The surface this binder covers is the exposed edge of a β-sheet, with a largely hydrophobic patch beside it and part of a long C-terminal loop. It belongs to a DUF3467 domain-containing protein from the Patescibacteria group.

Target sequence: MPEQEIKIKSKEEDLKGSYSNLMQIFHTKEEFLFDFFLVSPPEGILASRVIMSPGHAKRVWKALEENIRKYEEKFGKIEESSGPEAPLGFQVEKK

The starting minibinder, 84 residues long: NKGMSSSLAFDLDTGKYDDKEILQALEILKNMVIKVVSDPDVDSVTVGMGIKNADDLDEELLEKIEEILEEIRELLEDFEEKNQ

Computed backbone of the complex, before any changes:
């Protein structure tokens, strides 16, 4: 009986990836939903939707935090533009 | 109808767009916020946003941007008051 190697399959277009500048995260008790949008006026495009279990979403969150930390160790702090904190305020950065 | 939380994270590079496009992008964000705060199943909403290269914009455009951002802020404040 031939042993079959497990492979990751992908479409060529998926390997190129999509730029995203807006993400929306929803969760319920059962799952997390990640919608990655590209806002490219005059419209927005849903580039990708990914659904995860809560446990996996938590692992992804930790992996992202670790990768950002490593990035900042190598390249310096990521500068965030001025923007709204929490729901109470928006400021447009100016010089 | 409870239990859903929504978080949005948006970054707009104003250097890539003209004035009309910048305002359209913010209107798209505002419309997404309206949809979320109006959803009876949502009980928590957060929005994080960055605007890059804003110091290159003239005062008139900056005022219009701030008007839209203030509308978004008011939507979020009203939502929070309703859900306290």
């Amino acid at each position: 009986m031939p042993e079959q190697e497990i492979k990751i399959k992908s479409k060529e277009e998926d390997l190129k990836g999509s730029y995203s500048n807006l993400m929306q995260i929803f969760h319920t008790k059962e799952e997390f939903l990640f919608d990655f949008f590209l806002v490219s006026p005059p419209e927005g495009i849903l580039a990708s939707r990914v659904i995860m279990s809560p446990g996996h979403a938590k692992r992804v969150w930790k992996a992202l935090e670790e990768n950002i930390r490593k990035y900042e160790e190598k390249f310096g702090k990521i500068e965030e533009s001025s923007g709204p904190e929490a729901p109470l305020g928006f400021q447009v950065e100016k010089k | 109808n409870k239990g859903m939380s929504s978080s949005l994270a948006f970054d707009l590079d104003t250097g890539k767009y003209d004035d009309k496009e910048i305002l359209q992008a913010l209107e798209i964000l505002k419309n997404m916020v309206i949809k979320v705060v109006s959803d009876p199943d949502v009980d928590s909403v957060t929005v994080g946003m960055g605007i890059k290269n804003a110091d290159d914009l003239d005062e008139e455009l900056l005022e219009k941007i701030e008007e839209i951002l203030e509308e978004i802020r008011e939507l979020l404040e009203d939502f929070e008051e309703k859900n306290q």

All structures and effects described here came from computation, and none was measured experimentally.

In the starting model, the binder's first strand extended the target's sheet, with S5, S7, A9 and D11 making backbone hydrogen bonds to target H27, I25, M23 and N21, respectively. Binder F10 and the first helix covered the patch around target L22, F37, V39 and P41, while the second strand and second helix met the target's C-terminal loop.

Trial 1 introduced S6V and D11Y into the first strand. S6 had hydrogen-bonded to target Q24 and rested against F26, and D11 had paired with target N21. The modeled complex suggested that the mutations did not change binding, and the parent sequence stayed. Valine traded the hydrogen bond for packing against Q24, and tyrosine kept the main-chain pairing, although the bond between binder S5 and target H27 was lost.

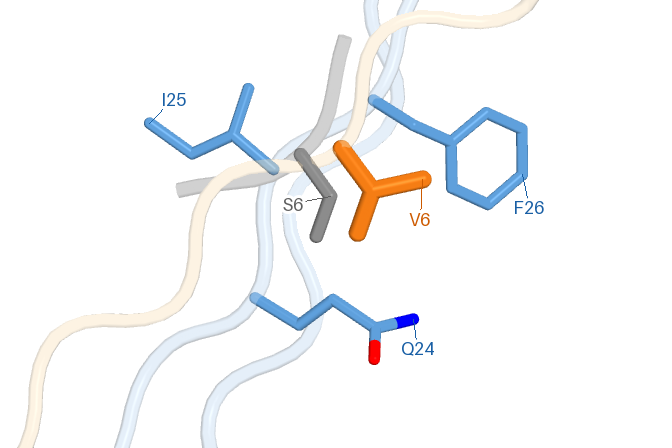
S6V beside target Q24, I25 and F26, with the old side chain gray, the new one orange and the target's residues blue. These views use one predicted model apiece and draw its polar contacts as dashes; the description keeps to bonds found in a majority of the models.

Trial 2 combined S5R, M49F and A54P. S5 had paired with target H27, M49 in the second strand had lain against target P84, and loop residue A54 had no steady contact. For this binder, predicted association was disfavored relative to the parent sequence. Arginine kept the pairing and leaned on H27, phenylalanine moved to target L88, and proline stayed clear. Binder S44 and V45 gained hydrogen bonds to target V92, while binder L8 left target L22. The rearranged loop contacts may have been less favorable, but no single mutation can be blamed.

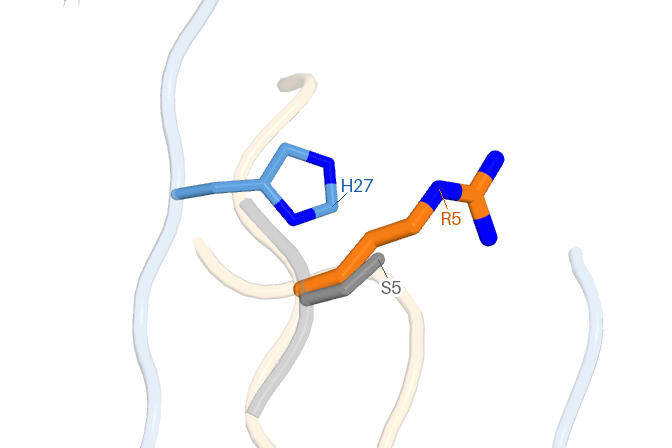
S5R beside target H27.

Trial 3 made S5Y opposite target H27, I28N where the first helix met target V39 and E43, and E80R at a second-helix position with no steady contact. The variant's computed effect was to reduce binding, and it could not be placed reliably on the target. A polar asparagine plausibly suited the surface at V39 poorly, though the other mutations may have contributed.

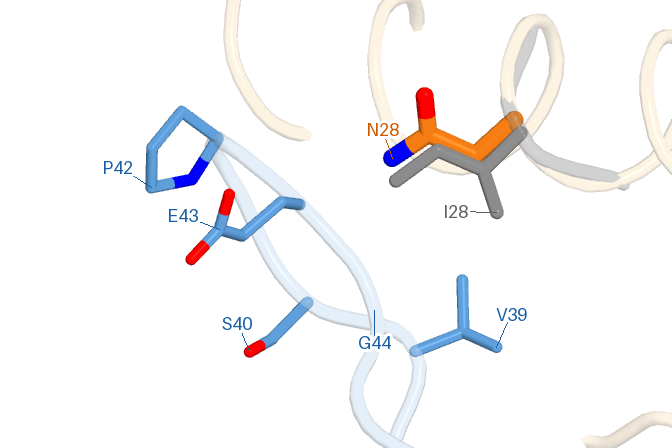
I28N with target V39, P42 and E43.

Trial 4 brought V47I in the second strand, D55N in a loop and L69V in the second helix. V47 had grazed target P84 and E85, D55 had grazed target E93 and K95, and L69 had rested on target F90. The modeled complex appeared as stable as that of the parent sequence, which was retained. The binder shifted, and the new residues made only glancing contacts with the target's loop, suggesting that this region could settle in several comparable ways.

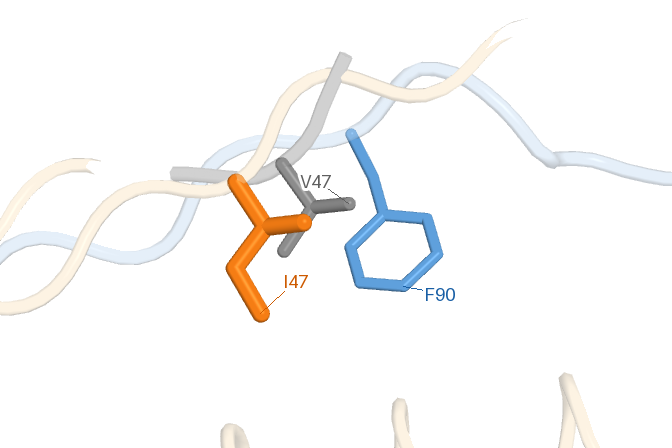
V47I near target F90.

Trial 5 tested G3N, L8I and R73E. Near the N-terminus, G3 had brushed target H27; L8 in the first strand had sat against target L22 and Q24; and R73 in the second helix had skimmed target P87 and L88. Predicted affinity turned out higher, and this became the parent sequence. Isoleucine kept leucine's partners, asparagine lightly touched target H27 and T28, and glutamate lay against target F90. Binder S6 also gained a hydrogen bond to the backbone of target I25. A β-branched isoleucine may have steadied the pairing strand, but its contribution was not isolated.

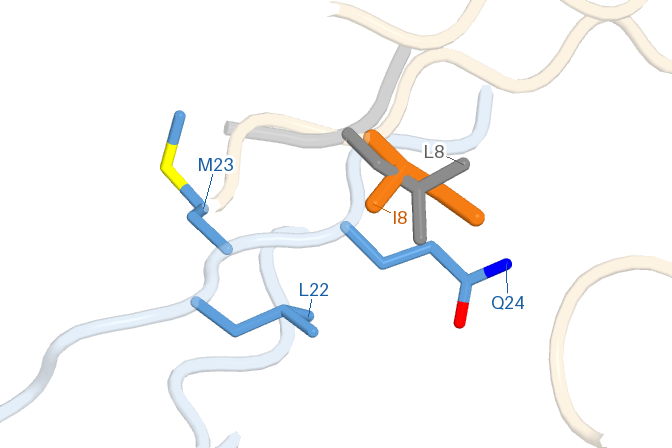
L8I beside target L22, M23 and Q24.

Trial 6 put I8A and F10V into that strand, where I8 had contacted target L22 and Q24, and F10 had spanned target N21, L22 and V39. The model suggested that binding loosened greatly. Alanine retained only Q24 and valine only L22. Binder S6 lost its hydrogen bonds and binder I28 left V39, although binder Y17 gained a bond to the V39 backbone. Shrinking neighboring side chains probably hollowed out the hydrophobic center of the interface.

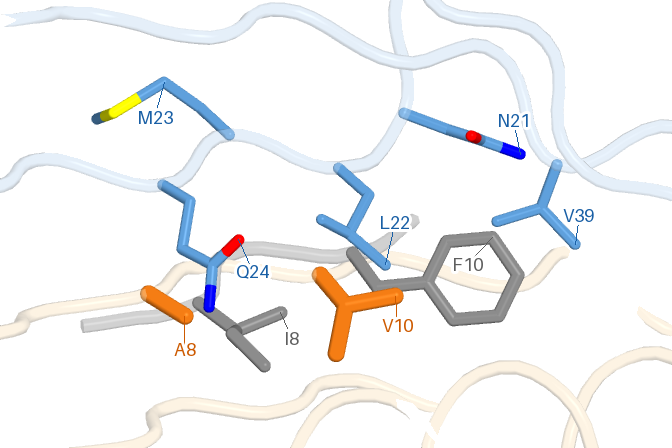
F10V and I8A with target N21, L22, Q24 and V39.

Trial 7 paired D43L, at a loop position without steady contact, with E80L, where glutamate had just reached target V92 and E93. Predicted association was on par with the parent sequence, so neither was kept. L43 met target K94 and L80 met V92, while binder A25 lost target P41. Added hydrophobic contact at the target's tail apparently brought little net benefit.

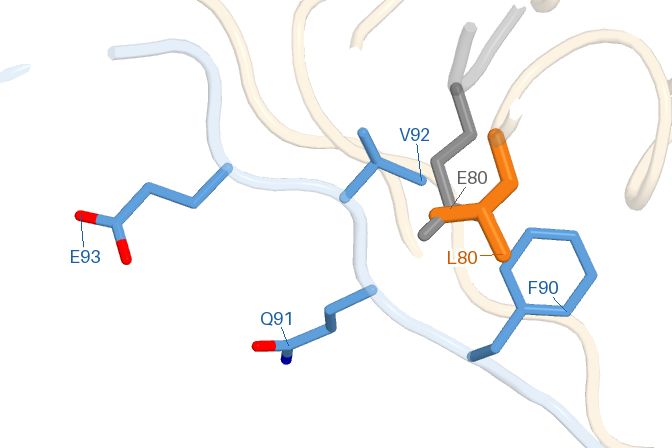
E80L near target F90, Q91, V92 and E93.

Trial 8 changed the second helix with I72T and L76M. I72 had made no persistent contact, and L76 had only grazed target F90. The variant did essentially nothing to computed binding and was set aside. Neither new side chain held on to the target, consistent with these positions contributing little at that stage.

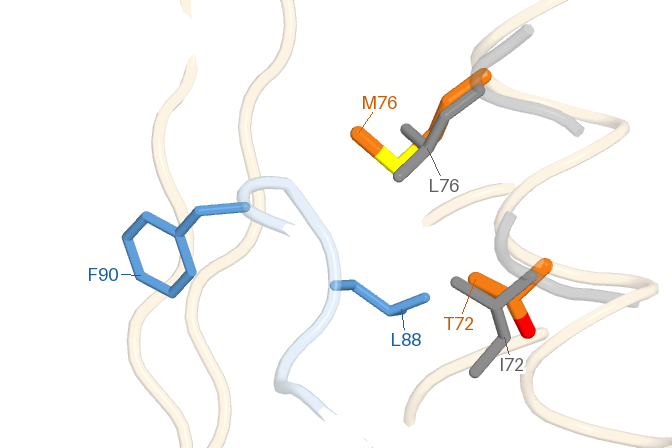
L76M and I72T with target L88 and F90.

Trial 9 joined S44M, at a second-strand position with no steady partner, to E80R, at the fringe of target V92 and E93. The modeled complex appeared about as stable as before, and the parent sequence stood. Methionine brushed target K94 and arginine lay along V92; binder L69 gained target F90 while binder V36 lost target F26. Since leucine and arginine had both reached V92 without evident benefit, position 80 seemed permissive.

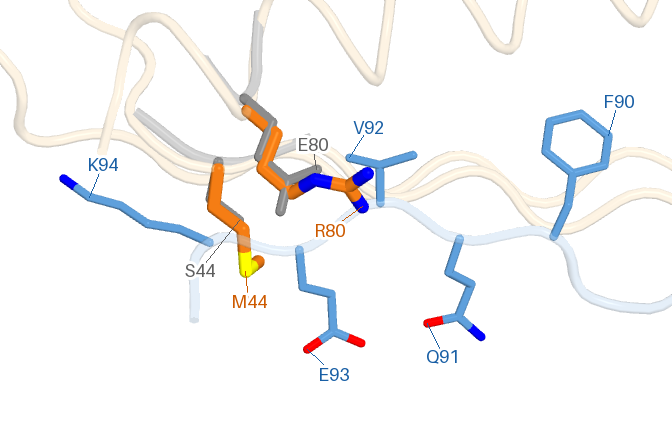
E80R and S44M along the target segment from F90 to K94.

Trial 10 introduced S7N, F10D and A25K. S7 had paired with target I25, F10 had covered target N21, L22 and V39, and A25 in the first helix had touched target P41. Predicted affinity turned out far lower, and no dependable binding geometry emerged. Burying a carboxylate in place of the phenyl ring would be costly, and lysine might have crowded P41, but these explanations could not be separated.

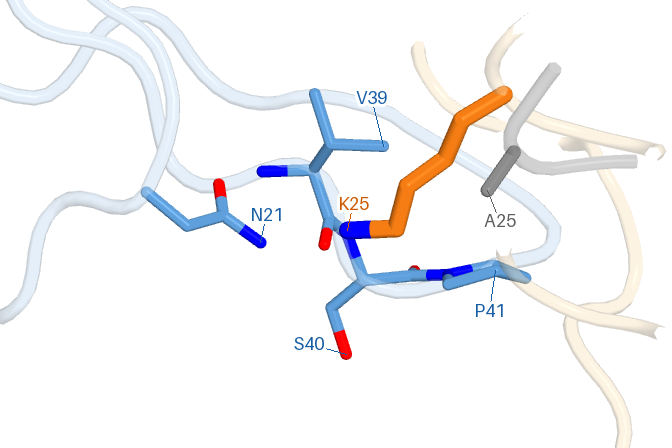
A25K, with the variant laid onto the parent's pose, near target N21, V39, S40 and P41.

Trial 11 made Y17F in the loop before the first helix and V36T within that helix. Y17 had rested on target P41, and V36 on target F26. The modeled complex suggested tighter binding, and both mutations entered the parent sequence. Phenylalanine kept the ring against proline, while threonine hydrogen-bonded to target Q24. Binder M32 also reached that glutamine and binder L69 met target F90, although binder I8 and A25 lost target L22 and P41, respectively. Threonine offers a hydroxyl on a valine-like frame, which may suit the glutamine amide, but Y17F could share the credit.

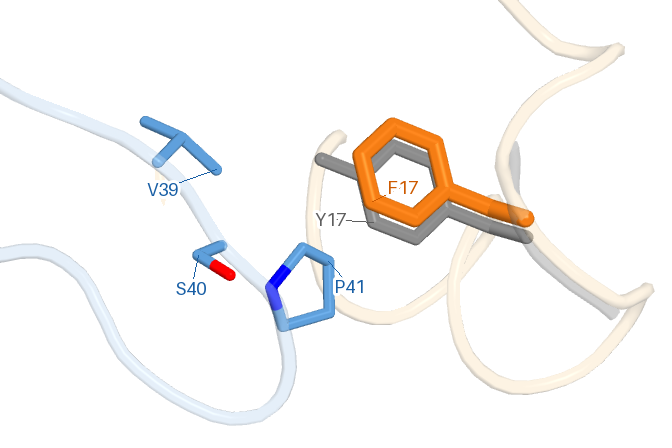
Y17F beside target V39, S40 and P41.

Trial 12 combined S5G and G48M. S5 had both paired with and leaned against target H27, whereas G48 in the second strand had no lasting contact. Predicted association was favored over the parent sequence, and the variant took its place. Glycine preserved the backbone pairing, M48 found no steady partner, and binder M4 gained contact with target F26. Glycine may have let the strand's end settle, or M48 may have supported the binder's fold; the contacts do not decide it.

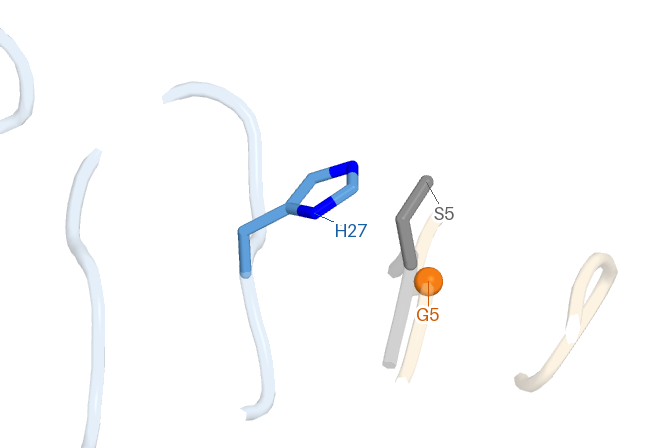
S5G opposite target H27.

Trial 13 tested F10I, where the ring had covered target N21, L22 and V39, with E21L, where the first helix had met target P41. The computed effect was to reduce binding. Leucine maintained the P41 contact, but isoleucine reached only L22, just as valine had. Hydrophobicity alone therefore seemed insufficient at position 10 without the ring's reach, although E21L may also have had a cost.

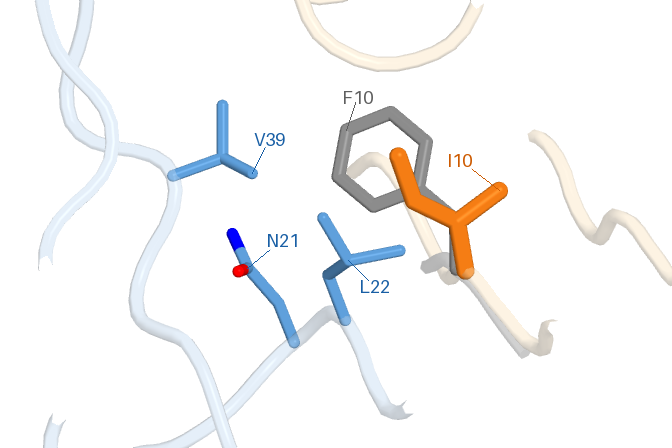
F10I with target N21, L22 and V39.

Trial 14 introduced E21Q and L76Y, at positions that had lain against target P41 and F90, respectively. The modeled complex appeared as stable as that of the parent sequence, which remained. Glutamine stayed on P41 and hydrogen-bonded to its backbone, while tyrosine met target V92 and bonded to the backbone of E93. Such peripheral hydrogen bonds may do little more than replace bonds to water.

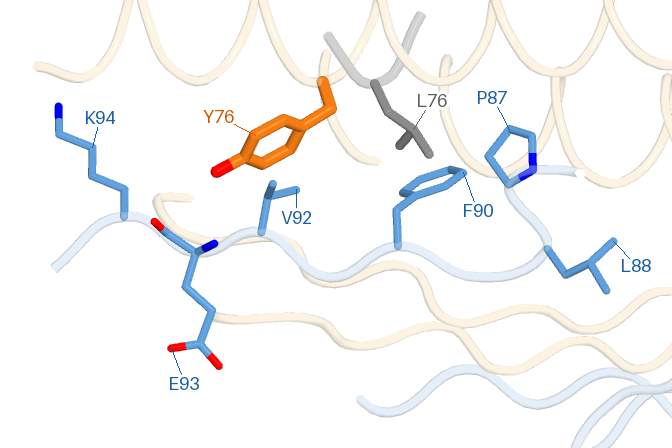
L76Y near target F90, V92 and E93.

Trial 15 made G50H and E73D. G50 in the second strand had skimmed target S81, S82 and G83, and E73 had rested on target F90. Predicted affinity turned out unchanged, and neither mutation was retained. Histidine reached target E79, while the shorter aspartate lost steady contact. Either the effects offset each other or the contact with F90 from position 73 was dispensable.

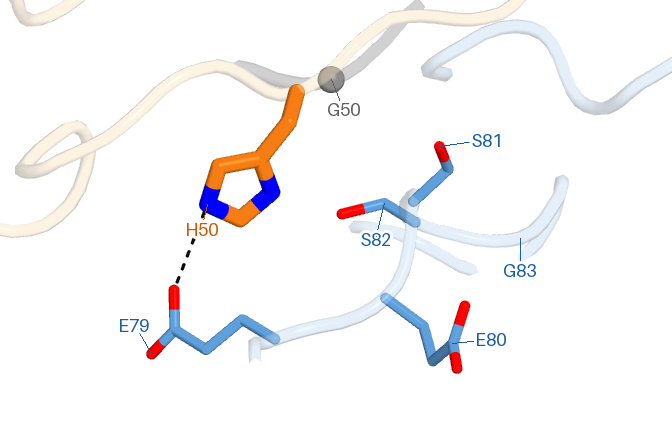
G50H beside the target segment from E79 to G83.

Trial 16 combined G50D, at that same light contact with target S81 to G83, with D55E and E80P, at positions then lacking steady partners. Computed association was on par with the parent sequence, which was kept. Aspartate nestled against target S81 and hydrogen-bonded to its side chain and backbone, and binder I51 gained a backbone bond there too. E55 and P80 stayed unengaged. The cost of desolvating a charge and ordering a loop may have canceled any gain.

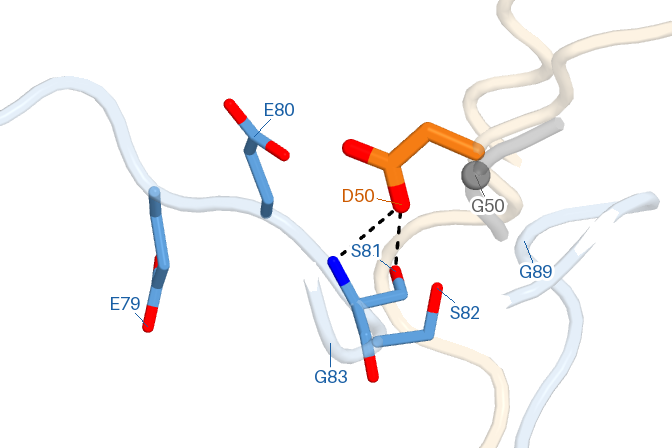
G50D with target E79, E80, S81, S82 and G83.

Trial 17 brought together T46G and M49V in the second strand with D55E. Of the old residues, only M49 had touched the target with any regularity, lightly, at S82, G83 and P84. The variant did essentially nothing to predicted binding and was not adopted. Valine paired its backbone with target F90 and packed against it, G46 grazed target V92, and E55 grazed target G83 and E85. The target's loop again seemed to exchange one arrangement for an equivalent one.

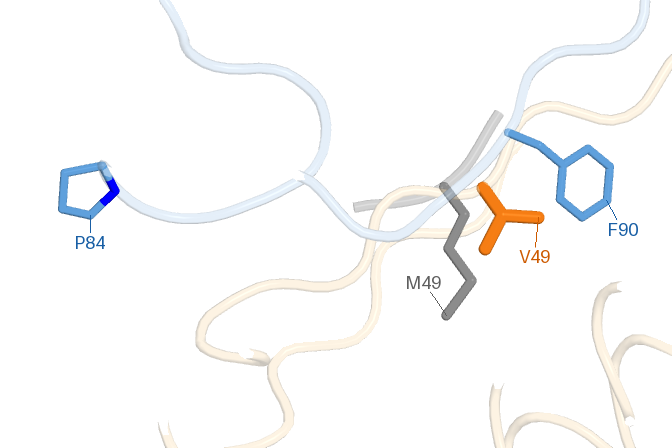
M49V with target P84 and F90.

The best design overall came from trial 12 and carried G3N, S5G, L8I, Y17F, V36T, G48M and R73E. Its interface was modeled with confidence, and its predicted binding was far better than that of the starting design.

Final sequence: NKNMGSSIAFDLDTGKFDDKEILQALEILKNMVIKTVSDPDVDSVTVMMGIKNADDLDEELLEKIEEILEEIEELLEDFEEKNQ

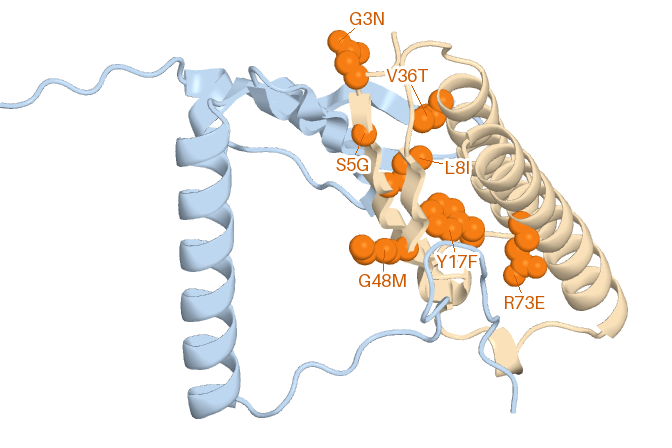
The final complex, with the target pale blue, the binder pale orange and the side chains that differ from the start as orange spheres.

For this target, the predictions favored a binder strand that paired with the sheet edge from N21 to H27, using the backbone at binder positions 5, 7, 9 and 11. Between those, they favored methionine at 4 against target F26 and T28, serine at 6 bonding to target Q24 and I25, isoleucine at 8, and especially phenylalanine at 10, spanning target N21, L22 and V39. Beside the strand, the preferred design placed an aromatic ring at 17 on target P41, hydrophobic I28 and M32 over target V39, L22 and F37, and a small hydroxyl-bearing side chain at 36 facing target Q24. Because mutations came in groups, these individual preferences remain inferences.

The models argued against shrinking the side chains at 8 and 10 together, replacing the ring at 10, or putting charged or polar groups over the hydrophobic patch from positions 10, 25 and 28. Binder V47, I72, E73 and L76 gathered around target F90 in the final model, but that region tolerated many substitutions, and extra contacts along the target's C-terminal loop seldom came with better predicted binding. The predictions chiefly favored keeping the paired strand and the packing beside it intact.